# Tuning an antibody Fv against a DUF4258 protein

The target was a DUF4258 domain-containing protein from Planctomycetales. The site was a patch of strands and nearby loops, mixing acidic residues with histidines and hydrophobic side chains.

Target sequence: MQVIWNYEPGENVAHIEEHGLTVEDVEFVLENYESEGISHSSHRPCVFGYTPDQVYIIVVYDPIDENTVYPITAYEVAEP

Starting Fv: VH: EVQLVESGGGLIQPGGSLRLSCAASGLTVSKGGMSWVRQAPGKGLEWVSVLWNNGFPGYAGSVKGRFTISRDNSKNTLYLQMNSLRAEDTAVYYCARNSVMKGMQVWGQGTTVTVSS VL: DIQMTQSPSSLSASVGDRVTITCRASQSVRFLLNWYQQKPGKAPKLLIYAAKTLQSGVPSRFSGSGSGTDFTLTISSLQPEDFATYYCQQSYNFLGYTFGPGTKVDIK

Modelled complex:
């Protein structure tokens, strides 16, 4: 799986970093998620899982093609 | 072995109610999308409803307000509550496990609902 | 709703023929298009997801192509077990899926 990152201010790297997460955290969860769903507010797909440091997060993403995703945002959520 | 088994179909009069069940084994209903898809006699497939892991549902316009999708995680079972049934709801009802990017990968064998006076 | 159409509605073919079925969406569904096979009295079976990715266990004579609004399912050399109805389905709207009307493939 390929993950698209935009390092410009106000873009997706900035969004995940505002929540205390790294590119590595998000990539790990995208490859090792526990469950998948749809975001209520955006109707975009999302995955839920643990970072390597055992933080349970949501990753909201846009599917670009069969092997490529663009993470929109990610943040910690309550465990199910 | 991964398996989905529908039940609860039968003959019902117009205006009646029926609840369908889909018991899952080899997969967890709450970890992804679960759908109901129906097929009227001699017709094509029609998606009815989906329930995602966080409880967020979707409905086809033809059933919205009449049907409710739900699940019981302790029983690993998906439900479809069908109210105000009409003749056009007559169909075989399938449940399916769907993924965001990988389609409806696992299907049950269906349960038949007949709405007739 | 995203309307899906299929062409042809039915066809007759011989074993060994190359069969092509088209699917058209009323708006772009990008790559989020799936193909299913259904035999009489049986549940549908996923053949292809994400427009062109073969589901595990599906024979390599099946292939998919296209993106956006126009998609094709191809069977390179039709086999006796391939006589069935084929459905496309968009999964771009994750809360409002739609199937195409189906294409019946019969033995000539």
């Amino acid at each position: 799986m390929q993950v698209i990152w935009n390092y410009e201010p106000g873009e997706n790297v900035a969004h995940i970093e505002e929540h205390g997460l790294t590119v590595e955290d998000v990539e790990f969860v995208l490859e090792n998620y526990e469950s998948e769903g749809i975001s209520h507010s955006s109707h975009r797909p999302c995955v839920f899982g643990y970072t390597p440091d055992q933080v349970y997060i949501i990753v909201v993403y846009d599917p670009i093609d069969e092997n490529t995703v663009y993470p929109i945002t990610a943040y910690e959520v309550a465990e199910p | 072995e991964v398996q989905l088994v529908e039940s609860g179909g039968g003959l019902i009069q117009p205006g009646g109610s029926l609840r369908l069940s889909c018991a899952a084994s080899g997969l967890t209903v709450s970890k992804g999308g679960m759908s109901w898809v129906r097929q009227a006699p001699g017709k094509g497939l029609e998606w009815v409803s989906v329930l995602w892991n966080n409880g967020f549902p979707g409905y086809a316009g033809s059933v919205k307000g009449r049907f409710t999708i739900s699940r019981d995680n302790s029983k690993n079972t998906l439900y479809l509550q069908m109210n105000s049934l009409r003749a056009e709801d007559t169909a075989v009802y399938y449940c399916a496990r769907n993924s965001v990017m990988k389609g409806m990968q696992v299907w049950g064998q269906g349960t038949t609902v007949t709405v007739s006076s | 709703d995203i309307q899906m159409t299929q062409s042809p509605s039915s066809l007759s073919a011989s074993v060994g023929d190359r069969v092509t079925i088209t699917c058209r969406a009323s708006q772009s569904v990008r790559f989020l298009l799936n193909w299913y096979q259904q035999k009489p009295g049986k549940a549908p079976k996923l053949l292809i997801y994400a427009a062109k990715t073969l589901q595990s266990g599906v024979p390599s004579r099946f292939s998919g192509s296209g993106s956006g609004t126009d998609f094709t399912l191809t069977i390179s050399s039709l086999q006796p077990e391939d006589f069935a109805t084929y459905y496309c389905q968009q999964s771009y709207n994750f809360l409002g899926y739609t199937f195409g009307p189906g294409t019946k493939v019969d033995i000539k």

All structures and binding effects here came from computation, not measurement. Numbering runs sequentially along each chain.

In the starting model, the heavy-chain loops gathered around target S35 to I38 and reached toward H40 and H43. Light-chain CDR-L1 covered target D62 to E66, while CDR-L3 met I38, H43 and P45.

## 1. Light-chain F94Y/L95F

In CDR-L3, F94 rested against target I38 and P45, and L95 against H43. Introducing F94Y/L95F raised predicted affinity, making this mutant the running best.

Y94 kept the same partners, while F95 shifted to target I38. A larger ring may have covered that hydrophobic residue better, though either swap could have supplied the gain.

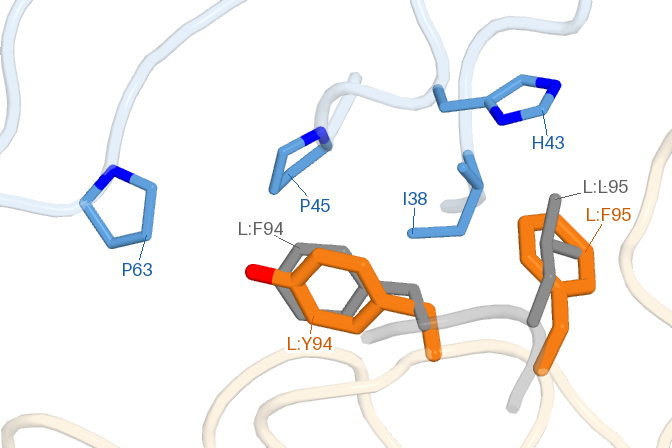
Light-chain F94Y/L95F near target I38, H43 and P45, with old side chains gray, new ones orange and target residues blue. Here and below, any dashes link polar atoms that lie close in one sampled model; the text counts only contacts that most of the models share.

## 2. Heavy-chain G32N/W52Y/N98S

W52 in CDR-H2 lay over target G37 and I38, while G32 and N98 grazed E36. Predicted binding trailed far behind that of the running best.

The model found no reliable placement, so contacts could not explain the drop. Losing tryptophan's broad surface was one possibility.

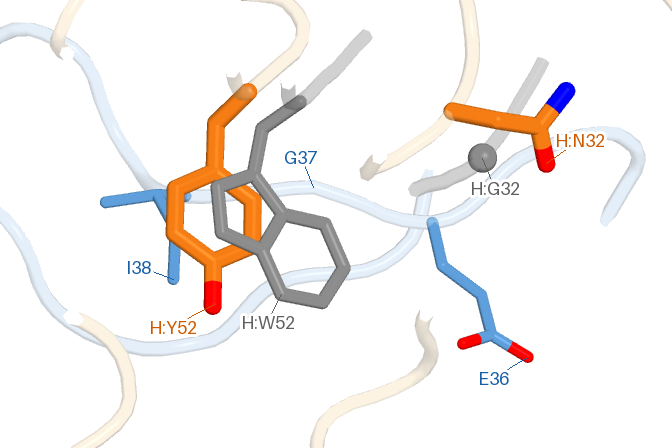
Heavy-chain W52Y/G32N with target E36, G37 and I38.

## 3. Heavy-chain S99R, light-chain T53R/Y94V

Heavy-chain S99 hydrogen-bonded to target E36. Light-chain T53 brushed target E66, and Y94 covered I38 and P45. This mutant was expected to bind much more weakly than the running best.

R99 formed a salt bridge with target E36 and a hydrogen bond with Y33, and R53 bonded to the E66 backbone. However, V94 no longer reached P45, and heavy-chain N53 lost its bond to target S35. Those losses may have outweighed the new polar contacts.

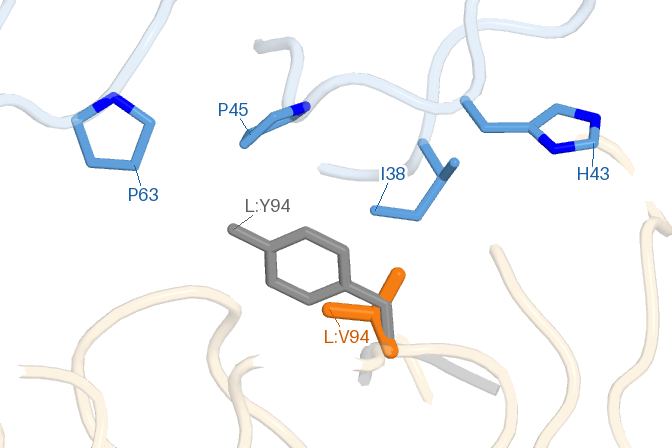
Light-chain Y94V beside target I38 and P45.

## 4. Heavy-chain G32F/S99E, light-chain T53Y

Heavy-chain G32 sat at the edge of target E36, to which S99 was bonded, and light-chain T53 skimmed target E66. Computationally, the mutant bound far less favorably than the running best.

F32 pressed against E36 and Y53 against E66, but E99 lost the hydrogen bond and heavy-chain W52 left target G37. Repulsion between E99 and E36, or crowding by F32, could have been responsible.

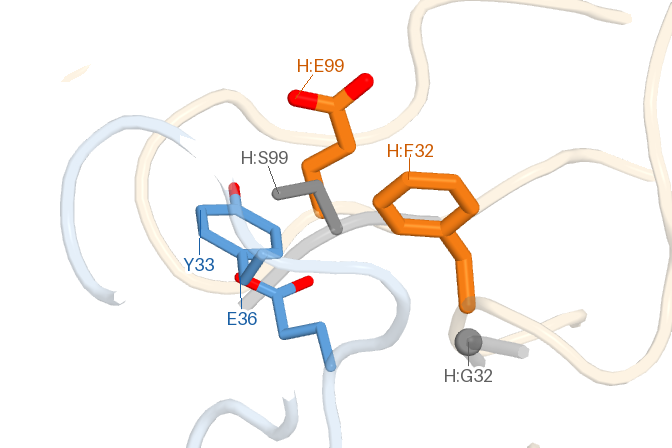
Heavy-chain G32F/S99E near target Y33 and E36.

## 5. Heavy-chain F56N, light-chain K52S

F56 in CDR-H2 leaned on target H40 and H43, and K52 in CDR-L2 formed a salt bridge with target E66. Introducing both swaps sharply lowered predicted affinity.

N56 only grazed target I38 and H40, and S52 hardly reached E66. Giving up ring packing and a charge pair with little in return probably hurt.

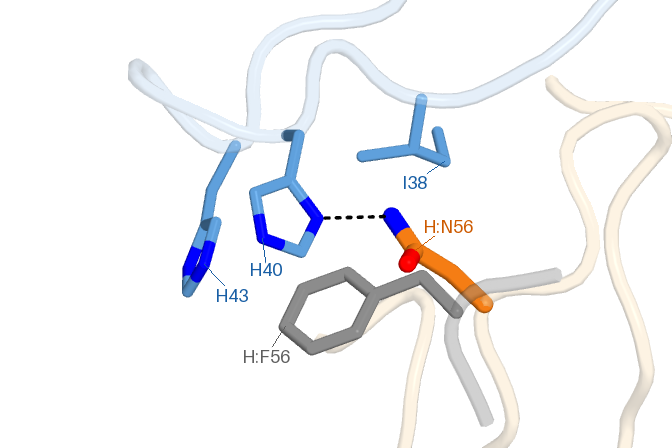
Heavy-chain F56N with target I38, H40 and H43.

## 6. Heavy-chain N53H, light-chain K52N/Y94K

Heavy-chain N53 hydrogen-bonded to target S35 and the E36 backbone. Light-chain K52 paired with target E66, and Y94 lay against I38 and P45. Modelled binding fell far short of the running best.

The pose was too uncertain to read contacts from. A lysine charge facing hydrophobic I38 and P45 was one plausible liability.

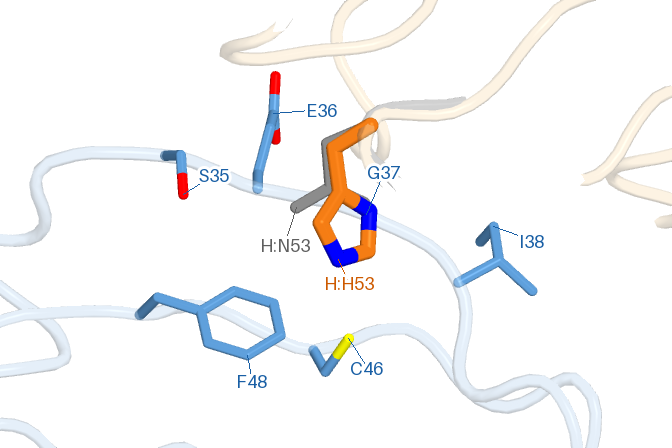
Heavy-chain N53H near target S35, E36 and F48.

## 7. Heavy-chain N53H, light-chain A50H

N53, bonded to target S35 and E36, was swapped this time alongside A50, which touched target E66. The mutant was expected to bind far more weakly than the running best.

H53 still bonded to S35 and the E36 backbone and also met target F48, while H50 stayed against E66. The contacts did not explain the loss.

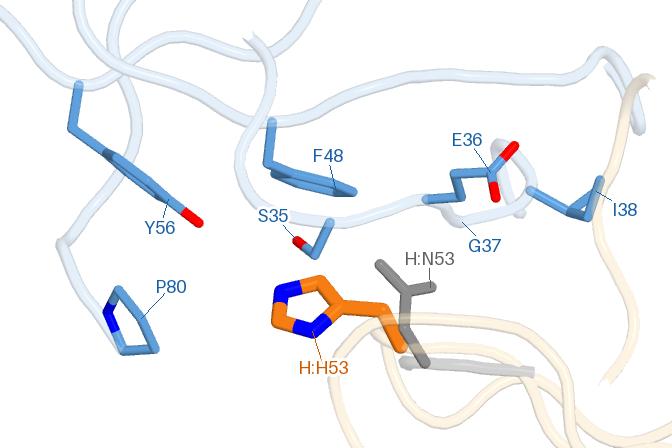
Heavy-chain N53H among target S35, E36, F48 and Y56.

## 8. Heavy-chain G32K/V100K

G32 in CDR-H1 lightly touched target E36. V100 in CDR-H3 bonded to E36 through its backbone and nestled against E36 and P45. Computationally, the double lysine mutant compared very unfavorably with the running best.

No dependable pose emerged. Lysines might seem to suit a nearby glutamate, but these positions may have lacked room for long, charged side chains.

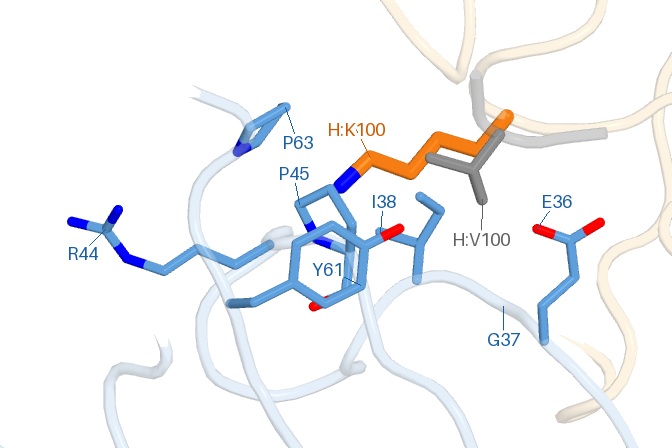
Heavy-chain V100K overlaid on the earlier design's pose, with target E36, I38 and P45.

## 9. Light-chain K52S/F95L

K52 held the salt bridge to target E66, and F95 sat on target I38. Introducing K52S/F95L lowered predicted affinity.

S52 made no lasting contact, and L95 returned to target H43. Heavy-chain N53 gained packing against target S35 and F48 but lost its bond to E36. The missing salt bridge plausibly contributed, though its effect was not isolated.

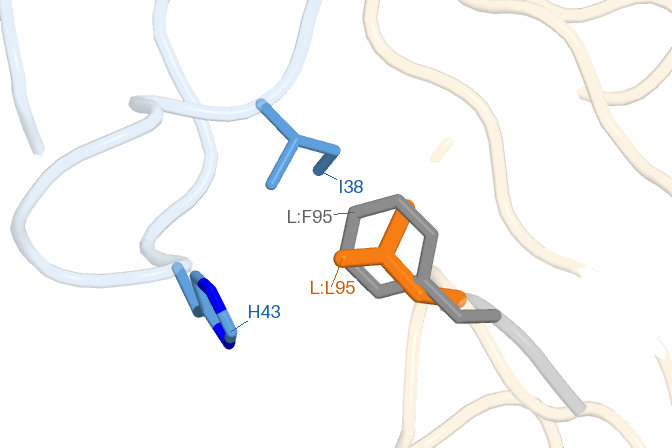
Light-chain F95L beside target I38 and H43.

## 10. Heavy-chain F56Q, light-chain Y94E

F56 contacted target H40 and H43, while Y94 covered target I38 and P45. Predicted binding lagged far behind that of the running best.

Q56 hydrogen-bonded to H40, but E94 lost P45, and heavy-chain N53 and V100 each lost contact area or bonding with target E36. A carboxylate was probably a poor replacement for a ring on that hydrophobic patch.

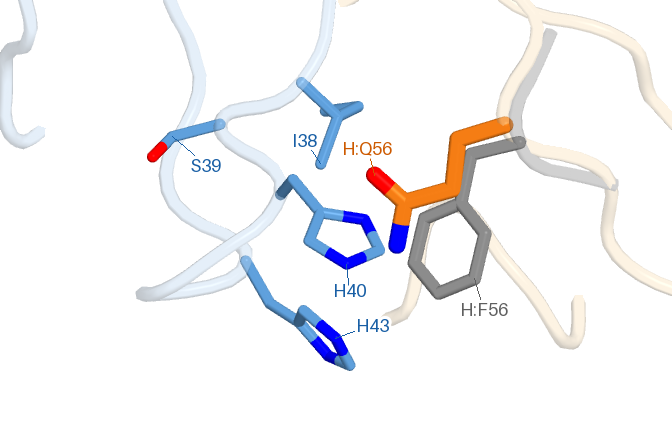
Heavy-chain F56Q near target H40 and H43.

## 11. Heavy-chain N54W/N98R

N54 in CDR-H2 hydrogen-bonded to the backbone of target I38, and N98 in CDR-H3 just reached E36. Much weaker binding than the running best was expected.

W54 kept a bond to I38 through its own backbone and spread over target C46, F48 and I58, while R98 found no stable partner. Heavy-chain N53, S99 and V100 all lost interactions with target E36, suggesting that the added bulk unsettled the loops there.

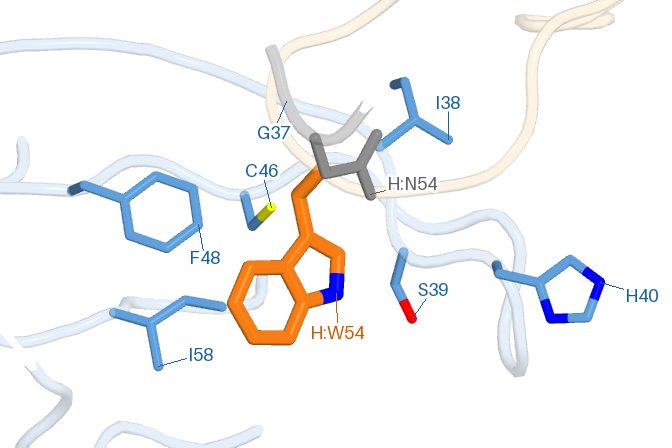
Heavy-chain N54W with target I38, C46, F48 and I58.

## 12. Heavy-chain N53R/F56P

Within CDR-H2, N53 bonded to target S35 and E36, and F56 rested on H40 and H43. Computationally, the mutant bound comparably to the running best, and it was not carried forward.

R53 hydrogen-bonded to target S35 and Y56 and lay along E36 and F48, whereas P56 scarcely met H43. Gains at one position may have offset losses at the other.

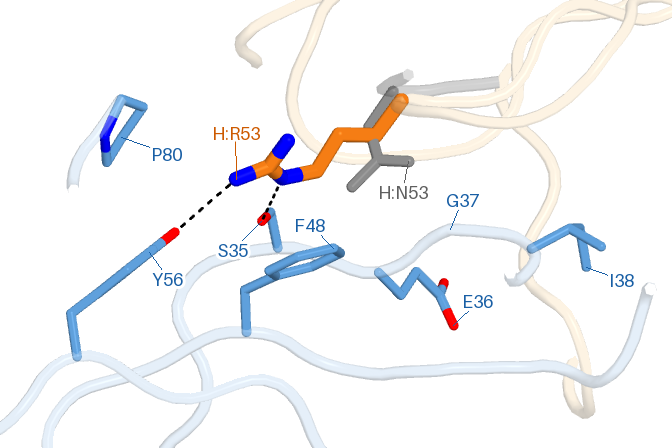
Heavy-chain N53R among target S35, E36, F48 and Y56.

## 13. Heavy-chain F56E, light-chain S91G

F56 lay against target H40 and H43, while S91 in CDR-L3 had no consistent target contact. Introducing the pair raised predicted affinity, and both swaps joined the running best.

E56 touched and hydrogen-bonded to H40, G91 stayed off the target, and heavy-chain N53 lost its bond to target S35. A carboxylate is a good acceptor for histidine, which may explain the gain, but G91 could also have helped by changing loop shape.

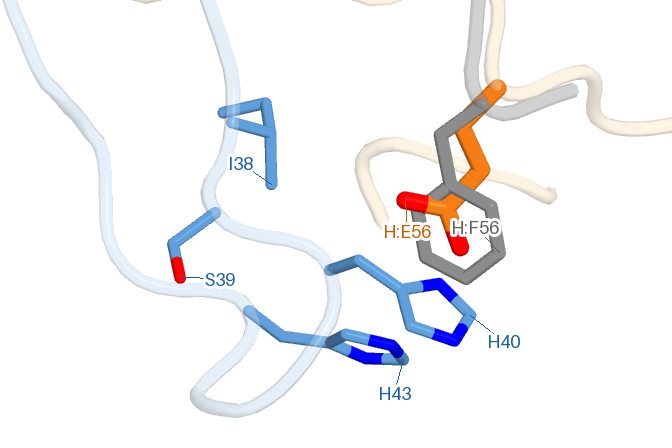
Heavy-chain F56E beside target H40 and H43.

## 14. Heavy-chain K102R, light-chain F95L/Y97I

Light-chain F95 now touched target I38 and H43, while neither Y97 nor heavy-chain K102 steadily engaged the target. Predicted binding trailed that of the running best.

L95 kept only I38, and R102 and I97 remained unengaged. Heavy-chain E56 lost its bond to target H40, so an indirect shift in loop packing was possible.

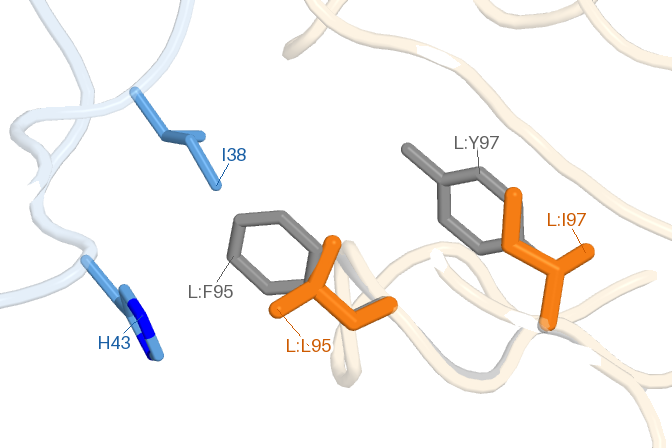
Light-chain F95L/Y97I with target I38 and H43.

## 15. Heavy-chain N53G/K102R, light-chain F95L

Heavy-chain N53 bonded to the target E36 backbone, K102 had no regular partner, and light-chain F95 covered target I38 and H43. This mutant was expected to bind more tightly than the running best, and all three swaps were kept.

G53 bonded to E36 backbone to backbone, L95 retained both partners, and R102 stayed off the target. Heavy-chain S30 gained a bond to target S35, and W52 and N54 added packing along that strand, although S99 lost its E36 bond. Glycine may have let the loops settle closer. Mutant 14 shared K102R and F95L, so the difference lay in adding N53G, keeping light-chain Y97, or both.

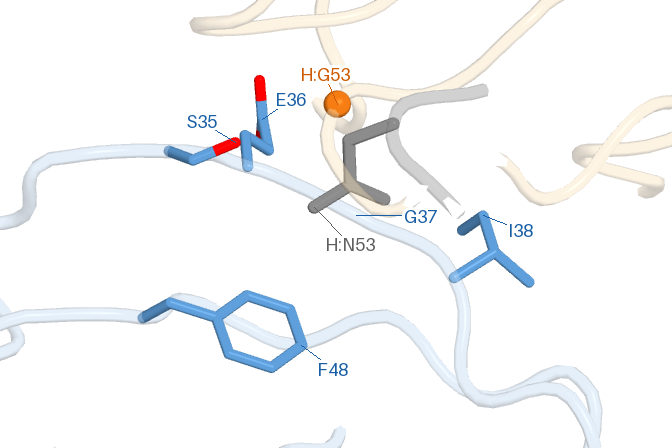
Heavy-chain N53G near target S35, E36 and G37.

## 16. Heavy-chain E56P/V100G

E56 touched target I38 and bonded to H40, while V100 fitted against E36 and P45. Computationally, the mutant bound far less favorably than the running best.

P56 touched H40 without bonding to it. G100 preserved the backbone bond to E36 but none of valine's packing. Either side chain's loss could have been costly.

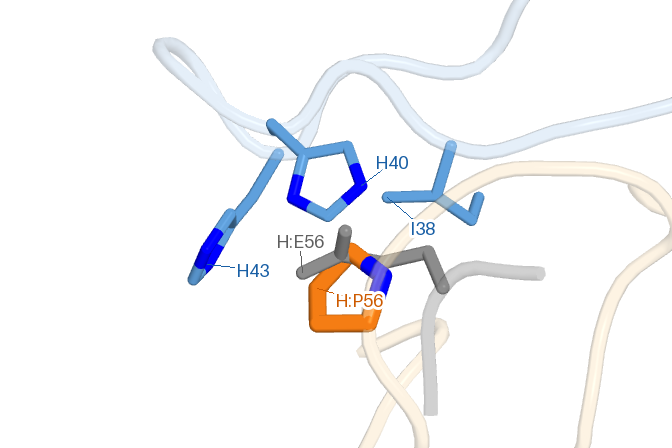
Heavy-chain E56P with target I38, H40 and H43.

## 17. Heavy-chain G32K/E56Y, light-chain A50R

Heavy-chain G32 skirted target E36, E56 bonded to H40, and light-chain A50 now only brushed target E66. Introducing these swaps greatly lowered predicted affinity.

K32 met target Y33 and E36, Y56 spread across I38 to H40 and bonded to H43, and R50 bonded to the E66 backbone. Yet the H40 bond disappeared, as did the one from heavy-chain S30 to target S35. Bulk at position 32 may have displaced CDR-H1.

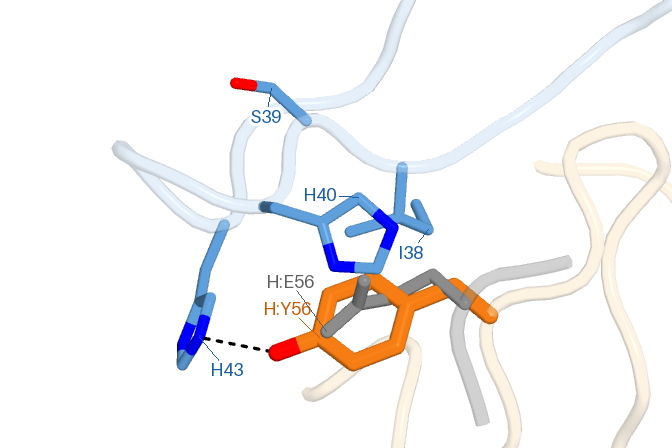
Heavy-chain E56Y near target I38, S39, H40 and H43.

## 18. Heavy-chain W52K/E56Y, light-chain K52Y

Heavy-chain W52 spanned target E36 to I38, E56 bonded to H40, and light-chain K52 by now only grazed target E66. Modelled binding fell far below that of the running best.

Heavy-chain K52 kept G37 and I38 but lost E36, Y56 again bonded to H43 instead of H40, and light-chain Y52 rested on E66. A thin, charged lysine probably could not replace the flat indole, though the other swaps may have contributed.

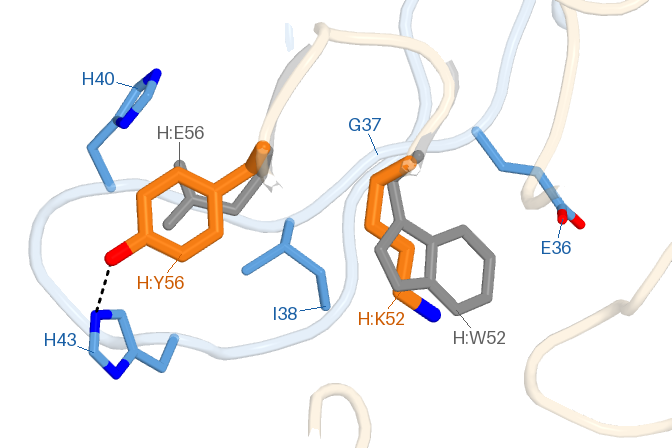
Heavy-chain W52K/E56Y with target E36, G37, I38, H40 and H43.

## What the predictions favored

The overall best was mutant 15, predicted to bind far better than the start. It carried heavy-chain N53G/F56E/K102R and light-chain S91G/F94Y, with light-chain position 95 back to leucine.

Final Fv: VH: EVQLVESGGGLIQPGGSLRLSCAASGLTVSKGGMSWVRQAPGKGLEWVSVLWGNGEPGYAGSVKGRFTISRDNSKNTLYLQMNSLRAEDTAVYYCARNSVMRGMQVWGQGTTVTVSS VL: DIQMTQSPSSLSASVGDRVTITCRASQSVRFLLNWYQQKPGKAPKLLIYAAKTLQSGVPSRFSGSGSGTDFTLTISSLQPEDFATYYCQQGYNYLGYTFGPGTKVDIK

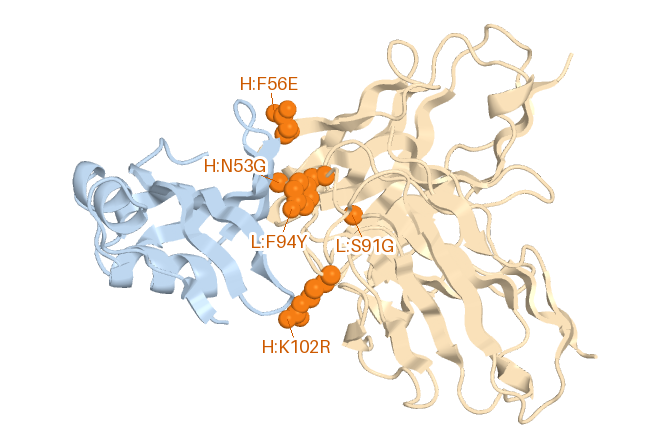
The final complex, with the target pale blue, the binder pale orange and side chains that differ from the start as orange spheres.

Because every mutant combined swaps, preferences at single positions remain inferences. The predictions favored a close fit along target S35 to I38, with backbone hydrogen bonds from heavy-chain S30, K31, G53 and V100 and a small amide at heavy-chain 54. They also favored a broad aromatic at heavy-chain 52, a compact hydrophobe at 100, and glutamate at 56 facing target H40.

On the light chain, they favored an aromatic at 94 over target I38 and P45, with leucine or phenylalanine at 95. Light-chain R30 paired with target D62, while light-chain F31 and heavy-chain M101 covered the P63 region, though none of these was varied.

The swaps to avoid, judging by the mutants predicted to bind much more weakly, were adding a side chain at heavy-chain 32, replacing heavy-chain W52, putting charges at heavy-chain 98 to 100, and removing the ring at light-chain 94. Larger side chains reaching for target E66 never came with a predicted gain.